Target, the bacterial ethanolamine utilization protein EutN: MILAKVIGTVVATQKAQKMEGIKLLLLEKIDPVTMKGKNDFVVSMDSVGAGIGEIVFYVSGSGARFTNVTEGKPTDSAIIAIVDFIEKDGKYTYQKD

Starting design, an 87-residue minibinder: SPPIAALIFRLLYPDGRPLVFEVPKTEPGAVEKGVRRVRALQREYERAGADWANAPALVTYIDENGMRITYHIRARPFEAVIRNAFN

In silico complex, binder last:
């Protein structure tokens, strides 16, 4: 699982037939210690209902096809969790507002 | 960063009791065991009429040096989270 921030929505002018009804989000990979963006971006299928500004875990490759939303669909990347806070050494590095 | 050696999952039963299990990178059977436990937990939520959609979980990453970072997550499906522990 890879940590990322939802920075936008992706509007496809046309979707593959098997992708119909699937929301796409633009993600920036982040460092869980510093919470800084890595300037590394991916488009992921939203299987969890994440919003802009939320922190998420996503997966890529064949692992992205084993969610209820993505099962049997031709996808390379899916969001599988929303992260509400992150803790290291008994202190929060991130808390959702 | 050192490679991840294991994950620890902490979920809650509908009555608030913890369900805790480890997924070591070197133990492939741990993933399937964790999946079976989460499927059973989901059935408990369904029987109780409880809110599985917003059921919280803690996921702790442990690297090879023993450093730990804990994430408080909401996920559906948690099976996918466990199956992708090292992806």
């Amino acid at each position: 699982m890879i940590l990322a921030k939802v920075i936008g929505t992706v509007v496809a002018t046309q979707k593959a037939q098997k992708m119909e009804g699937i929301k796409l989000l633009l993600l920036e990979k982040i460092d869980p210690v510093t919470m800084k963006g890595k300037n590394d971006f991916v488009v992921s299928m939203d299987s969890v209902g994440a919003g802009i500004g939320e922190i998420v875990f996503y997966v890529s490759g064949s692992g992205a096809r084993f969610t209820n939303v993505t099962e049997g669909k031709p996808t390379d990347s899916a969001i599988i969790a929303i992260v509400d806070f992150i803790e290291k050494d008994g202190k929060y590095t991130y808390q959702k507002d | 960063s050192p490679p991840i050696a294991a994950l620890i999952f902490r979920l809650l039963y509908p009555d608030g009791r913890p369900l805790v299990f480890e997924v070591p990178k070197t133990e492939p059977g741990a993933v399937e065991k964790g999946v079976r436990r989460v499927r059973a937990l989901q059935r408990e939520y369904e029987r109780a009429g409880a809110d599985w959609a917003n059921a919280p979980a803690l996921v702790t990453y442990i690297d090879e040096n023993g450093m730990r970072i804990t994430y408080h997550i909401r996920a559906r499906p948690f099976e996918a989270v466990i199956r992708n522990a090292f992806n």

The site centred on the target strand running from I80 to K88, with M1, L3, P32, F57 and V59 nearby. Binder strand 4 paired with that strand through the backbones of its residues T70, H72 and R74, while binder helix 2 lay against target M1, V59, I80 and A81. All structures and binding effects here were computed estimates and would need experimental confirmation.

Step 1 made S1E+Y61I, which was predicted to enhance engagement with the target. On binder strand 3, Y61 had touched only target M1, whereas I61 also reached F57. At the binder's N terminus, E1 gained a salt bridge to target K38, although it sat near the like charge of D31. Binder P77 lost its contact with target T67. Either the nonpolar packing or the new charge pair could have helped, and both substitutions entered the baseline, the best design so far.

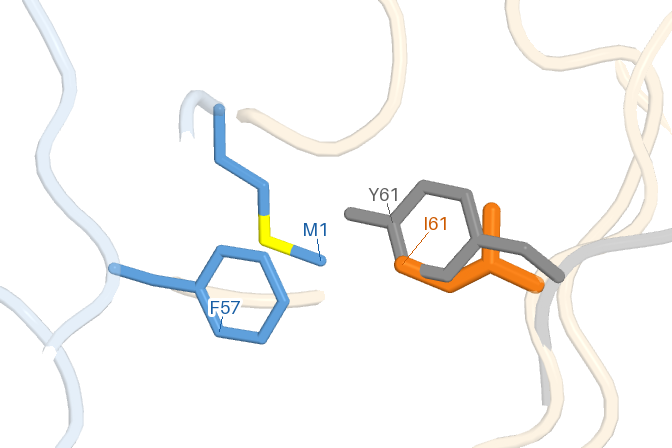
Y61I beside target M1 and F57, with the old side chain gray, the new one orange and target residues blue. Here and below, any dashes link polar atoms that lie close in one sampled model; only those that persist from model to model count as bonds in the text.

In step 2, E1Y+I61L+T70R severely hindered modelled binding. Binder Y1 traded the salt bridge for packing against target P32, and binder L61 kept target F57 but lost M1. The pose shifted, with the backbone at binder position 70 leaving target E87 to bond with D84 and F85. This suggested that the paired strands had slipped out of register, though no single substitution could be blamed. The baseline stood.

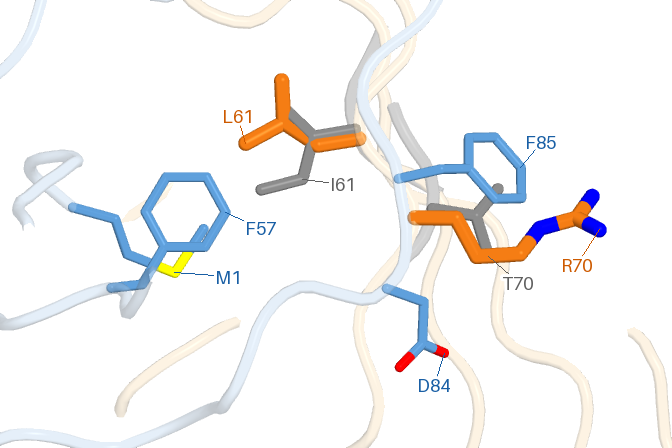
T70R and I61L with target M1, F57, D84 and F85, the old binder overlaid on the new pose.

Step 3 tried I69K+I73K, and the computed effect was a large reduction in binding. In the baseline, binder I69 rested on target P32 and K88, and binder I73 on target F57 and A81. The variant could not be placed reliably, so its contacts were unknown. Putting charges on largely nonpolar surfaces was a plausible cause, and the pair was dropped.

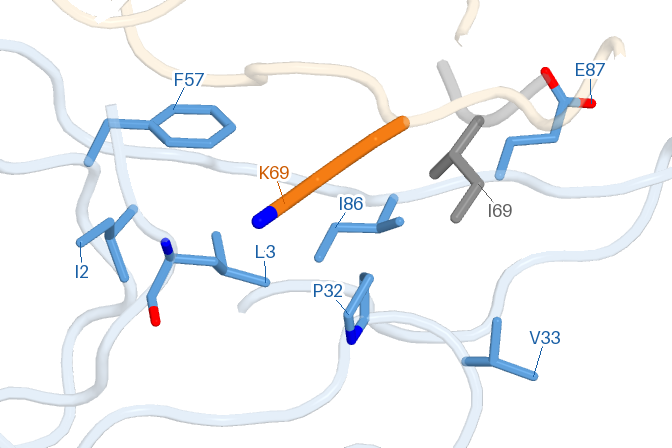
I69K superimposed on the earlier pose, near target L3, P32, V33 and I86.

The step 4 variant, Y71W+I73Y, was predicted to be a far weaker binder than the baseline and was set aside. Binder Y71 had nestled among target L3, P32, F57, V83 and I86, sharing F57 with binder I73. No dependable complex emerged with the larger rings, perhaps because the paired backbones left them too little room.

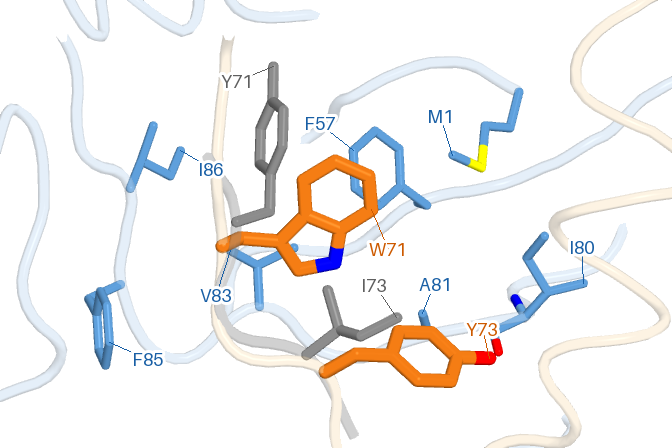
Y71W and I73Y laid onto the earlier pose, with target F57, A81, V83 and I86.

With I69S+I73E in step 5, the binder was expected to associate far less readily, and its position on the target became uncertain. Serine offered little surface to cover target P32, and glutamate would have brought a charge against target F57 and A81. As with the lysines, the loss of nonpolar packing seemed a likely cost. Neither substitution was kept.

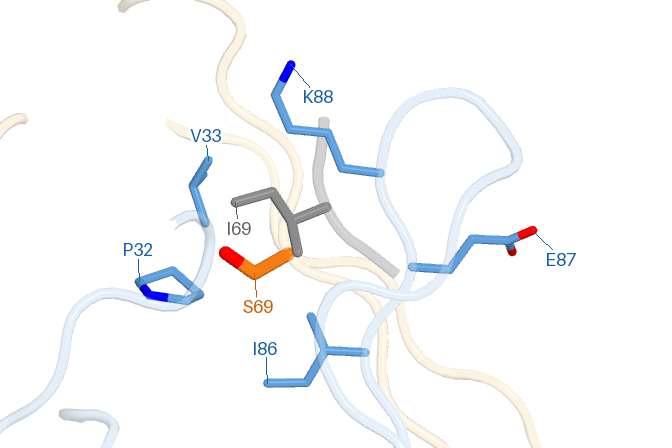
I69S placed on the earlier pose, beside target P32, V33 and K88.

For I4T+M67L+R74K in step 6, predicted affinity fell, and the baseline held. Binder position 4 had no stable target contact in either form, and binder L67 met target K88 as methionine had. Binder K74 kept the backbone bond to target I82 but lost arginine's packing and its salt bridges to target E54 and D84, possibly through shorter reach. Binder E1 and I69 also let go of target K38 and K88, respectively, so the cost may have been shared.

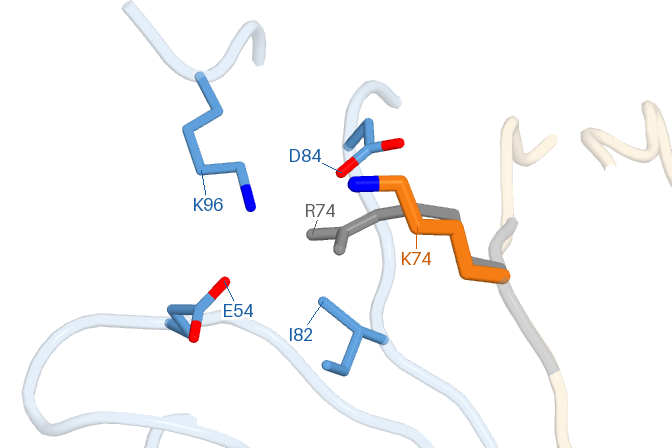
R74K with target E54, I82, D84 and K96.

Step 7 introduced Y71F+N84I, which was predicted to impair engagement greatly. Binder F71 touched target F57, A81 and V83, giving up the tyrosine's contacts with L3, P32 and I86. On helix 2, binder I84 lay against target M1 and V59 but lacked asparagine's backbone bond to M1, and binder A80 left target I80. Both strand and helix appeared less well seated, and the variant was discarded.

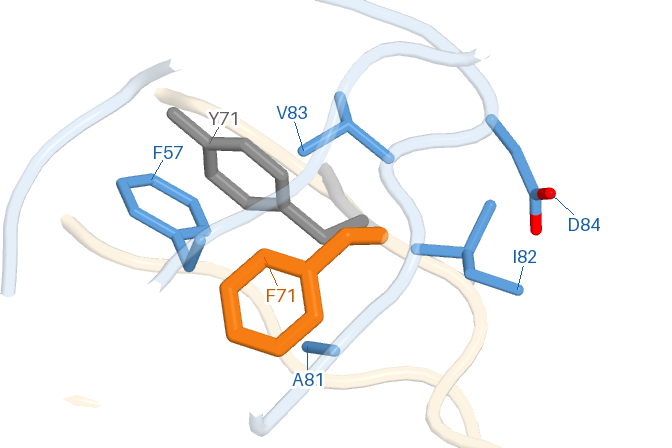
Y71F near target F57, A81 and V83, with the old binder laid onto the new pose.

In step 8, I69Q+V81A strongly hindered computed binding and was rejected. Binder Q69 kept its packing partners and added a hydrogen bond to the backbone of target P32, while binder A81 still touched target M1. Binder L7 and H72 also gained contacts. However, binder Y71 lost target P32, binder A80 lost target I80, and binder N84 lost its bond to target M1. The additions apparently did not repay those losses.

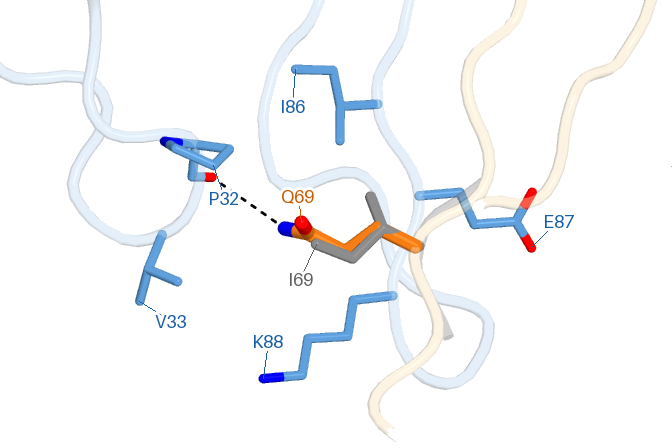
I69Q alongside target P32, V33 and K88.

Step 9 tested Y71K alone, and its modelled effect was a large reduction in binding, with no trustworthy pose. This isolated binder position 71 as a sensitive one. Lysine probably could neither fill the space left by the ring nor keep its charge solvated among target L3, P32, F57, V83 and I86. Tyrosine stayed.

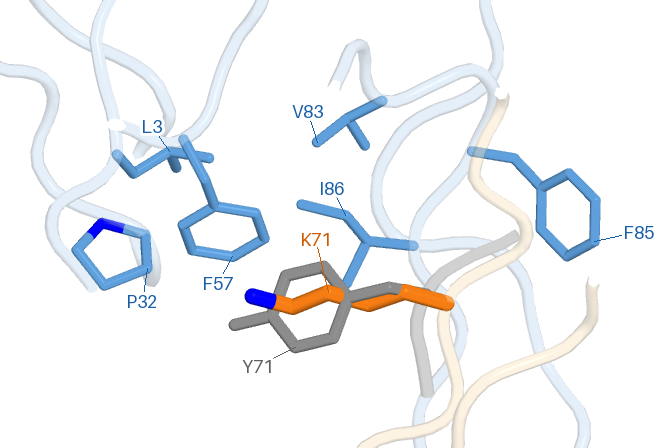
Y71K among target L3, P32, F57, V83 and I86.

The R68E+Y71A+A75D variant of step 10 was predicted to bind far more weakly and also lacked a reliable pose. Binder R68 had only grazed target K88, while binder A75 had rested on target A81. Removing the ring at binder position 71 was a likely cause, although the two new acids could have contributed. None of the three was retained.

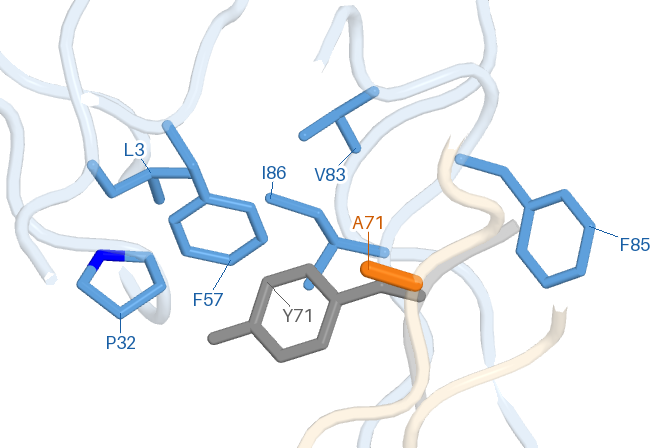
Y71A with target L3, P32, F57, V83 and I86.

Carrying T70R+Y71F in step 11, the binder was expected to associate less readily than the baseline, which remained in place. Binder R70 preserved the backbone bond to target E87 and added packing and a salt bridge there. Binder F71 held most of the tyrosine's partners but lost target V83. The missing hydroxyl may have mattered, but the contacts did not clearly explain the decline.

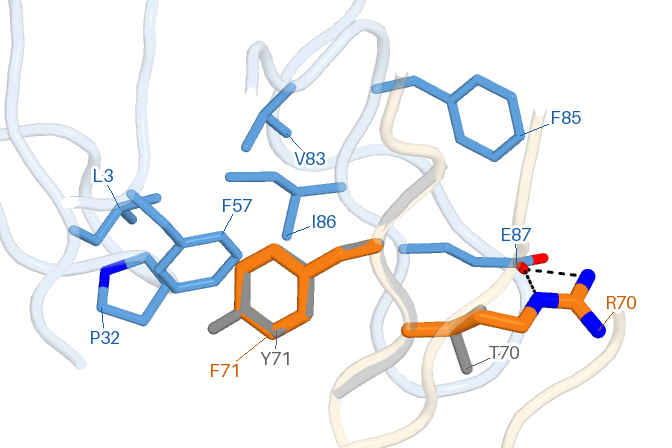
Y71F and T70R near target L3, P32, F57, I86 and E87.

For H72R in step 12, predicted affinity rose. On binder strand 4, histidine and arginine both formed backbone bonds with target D84 and F85 and packed against them, so the contacts offered no explanation. A positive charge near acidic target D84 may have been favorable, though no salt bridge appeared. Made alone, this substitution could be credited with the gain, and it joined the baseline.

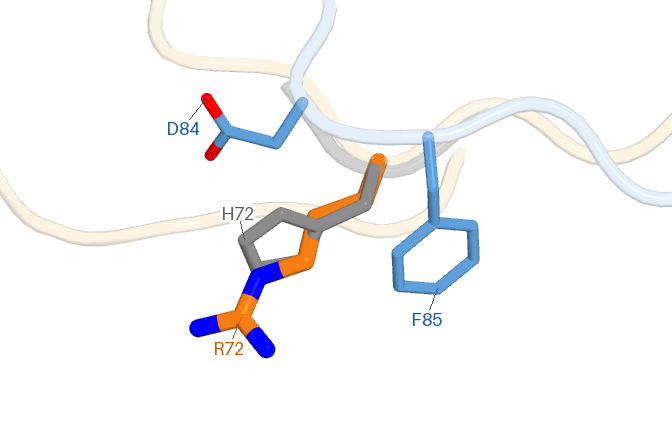
H72R against target D84 and F85.

Step 13 made P77D in binder helix 2, and modelled engagement was greatly impaired. Neither proline nor aspartate held a consistent target contact, yet the binder adopted a different pose. Exchanging a rigid proline for a charged residue might have altered how the helix sat in this sequence, but local contacts gave no answer. The baseline was unchanged.

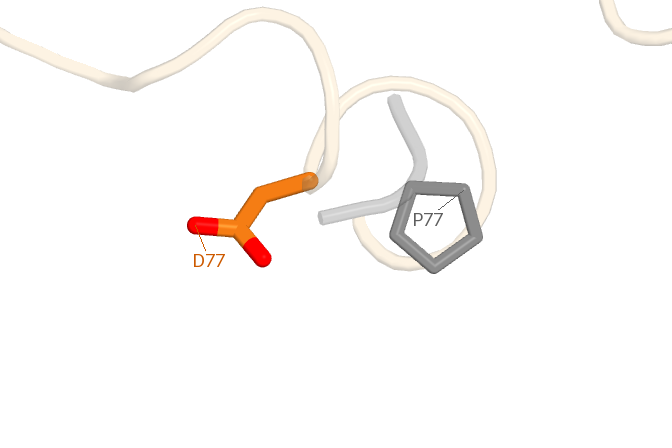
P77D with the old binder overlaid on the new pose and no target residue near enough to draw.

In step 14, E1N+Y71L+R72K greatly hindered predicted binding and was not kept. Binder N1 lost the salt bridge to target K38, while binder K72 kept arginine's contacts. Binder L71 met target F57, V83 and I86 but not L3 or P32, suggesting that leucine was too small to span the patch. Binder I73 also lost target F57, and binder N84 its backbone bond to target M1.

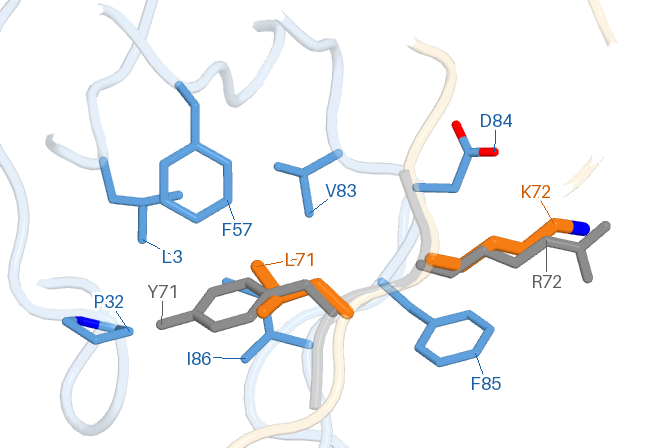
Y71L and R72K with target L3, P32, F57, D84 and F85.

Step 15 combined E1S+L58D+P77D, and the computed effect on binding was an improvement. Binder D77 now packed against target A81 and hydrogen-bonded to the backbone of target I82. Other contacts thinned: binder S1 only brushed target K38, and D58 on binder strand 3 scarcely reached target F85, where leucine had packed. Binder I73 lost target A81 and V83, and binder R74 its backbone bond to target I82. Since P77D alone had fared so poorly, its new contacts seemed to depend on the accompanying substitutions. All three entered the baseline.

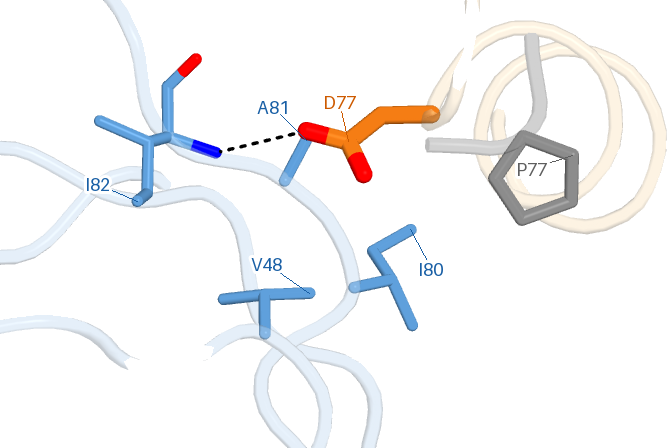
P77D near target V48, I80, A81 and I82, the old binder superimposed on the new pose.

The step 16 variant, V81F+N84W, was about equal to the baseline in predicted binding. On helix 2, binder F81 touched target F57 as well as M1, and binder W84 spread from target V59 to S62, F66 and I80. This part of the interface evidently had room for large rings, but the extra contacts brought no clear benefit, and the pair was not adopted.

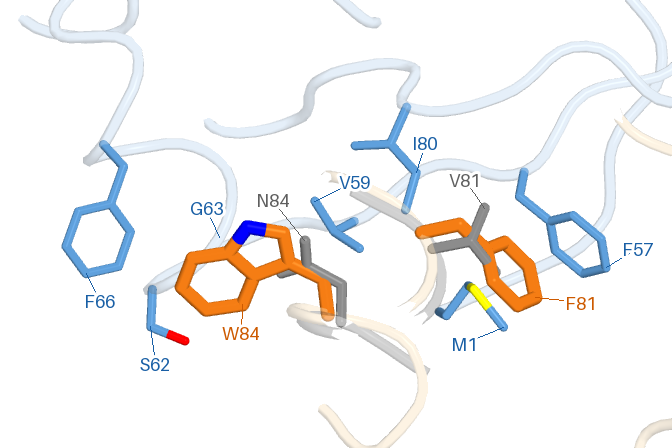
N84W and V81F with target M1, F57, V59, S62, F66 and I80.

With R74E+A80V+V81E in step 17, the binder was expected to associate far less readily. The pose shifted, all three positions lost their hold on the target, and binder I69 and T70 parted from their partners. Binder E74 may have been repelled by target D84, arginine's former salt-bridge partner. Added bulk against target I80 or a charge beside target M1 could also have hurt. The baseline was retained.

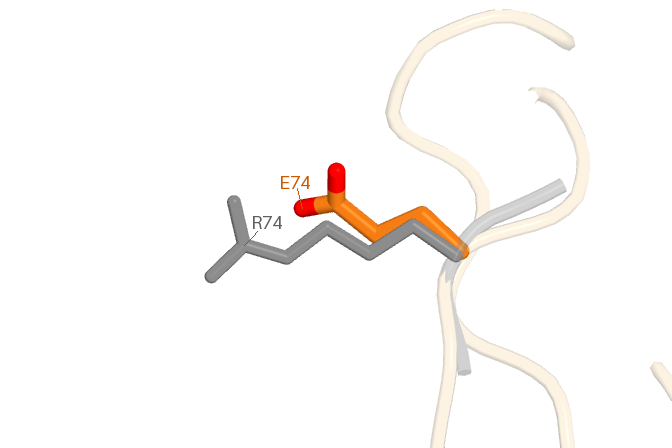
R74E with the old binder laid onto the new pose and no target residue within drawing range.

For R68P+R74K+V81I in step 18, predicted affinity stayed roughly level, and the baseline stood. Binder position 68 remained at the fringe of target K88. Binder K74 lost packing on target I82 but kept the salt bridge to D84, and binder I81 reached target F57 and A81 besides M1. Compared with step 6, lysine may have been tolerated because the bridge survived, or because isoleucine offset its cost.

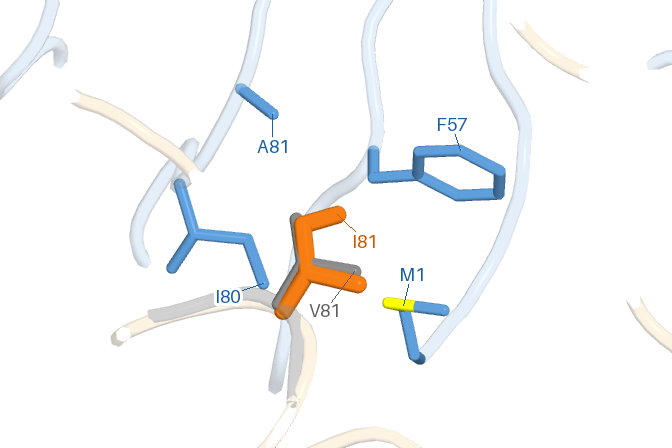
V81I beside target M1, F57, I80 and A81.

The best design overall came from step 15, differed from the start by L58D+Y61I+H72R+P77D, and was predicted to bind far better: SPPIAALIFRLLYPDGRPLVFEVPKTEPGAVEKGVRRVRALQREYERAGADWANAPADVTIIDENGMRITYRIRARDFEAVIRNAFN

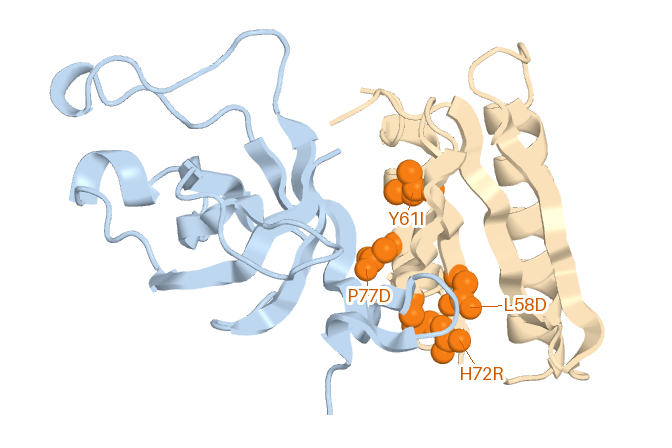
The whole final complex, with the target pale blue, the binder pale orange and side chains that differ from the start as orange spheres.

Taken together, the predictions favored a binder strand paired with target D84, F85 and E87 through the backbones of binder positions 70 and 72. Along it they favored tyrosine at 71, spanning the target's nonpolar patch, flanked by isoleucines at 69 and 73, although those two were only changed in combinations. Arginine was preferred to histidine at binder position 72, and a positive side chain at 74 suited target D84. Binder I61, D58 and D77 appeared in improved designs only with other substitutions, and D77 was harmful alone.

On binder helix 2, the predictions favored keeping alanine at 80 against target I80 and a nonpolar residue at least as large as valine at 81 against target M1, again on the evidence of combined substitutions. Aromatic bulk at binder positions 81 and 84 was tolerated without gain. The changes to avoid, by these predictions, were replacing binder Y71, putting polar or charged residues at 69 or 73, enlarging 71 and 73 together, and placing acids at 74 and 81.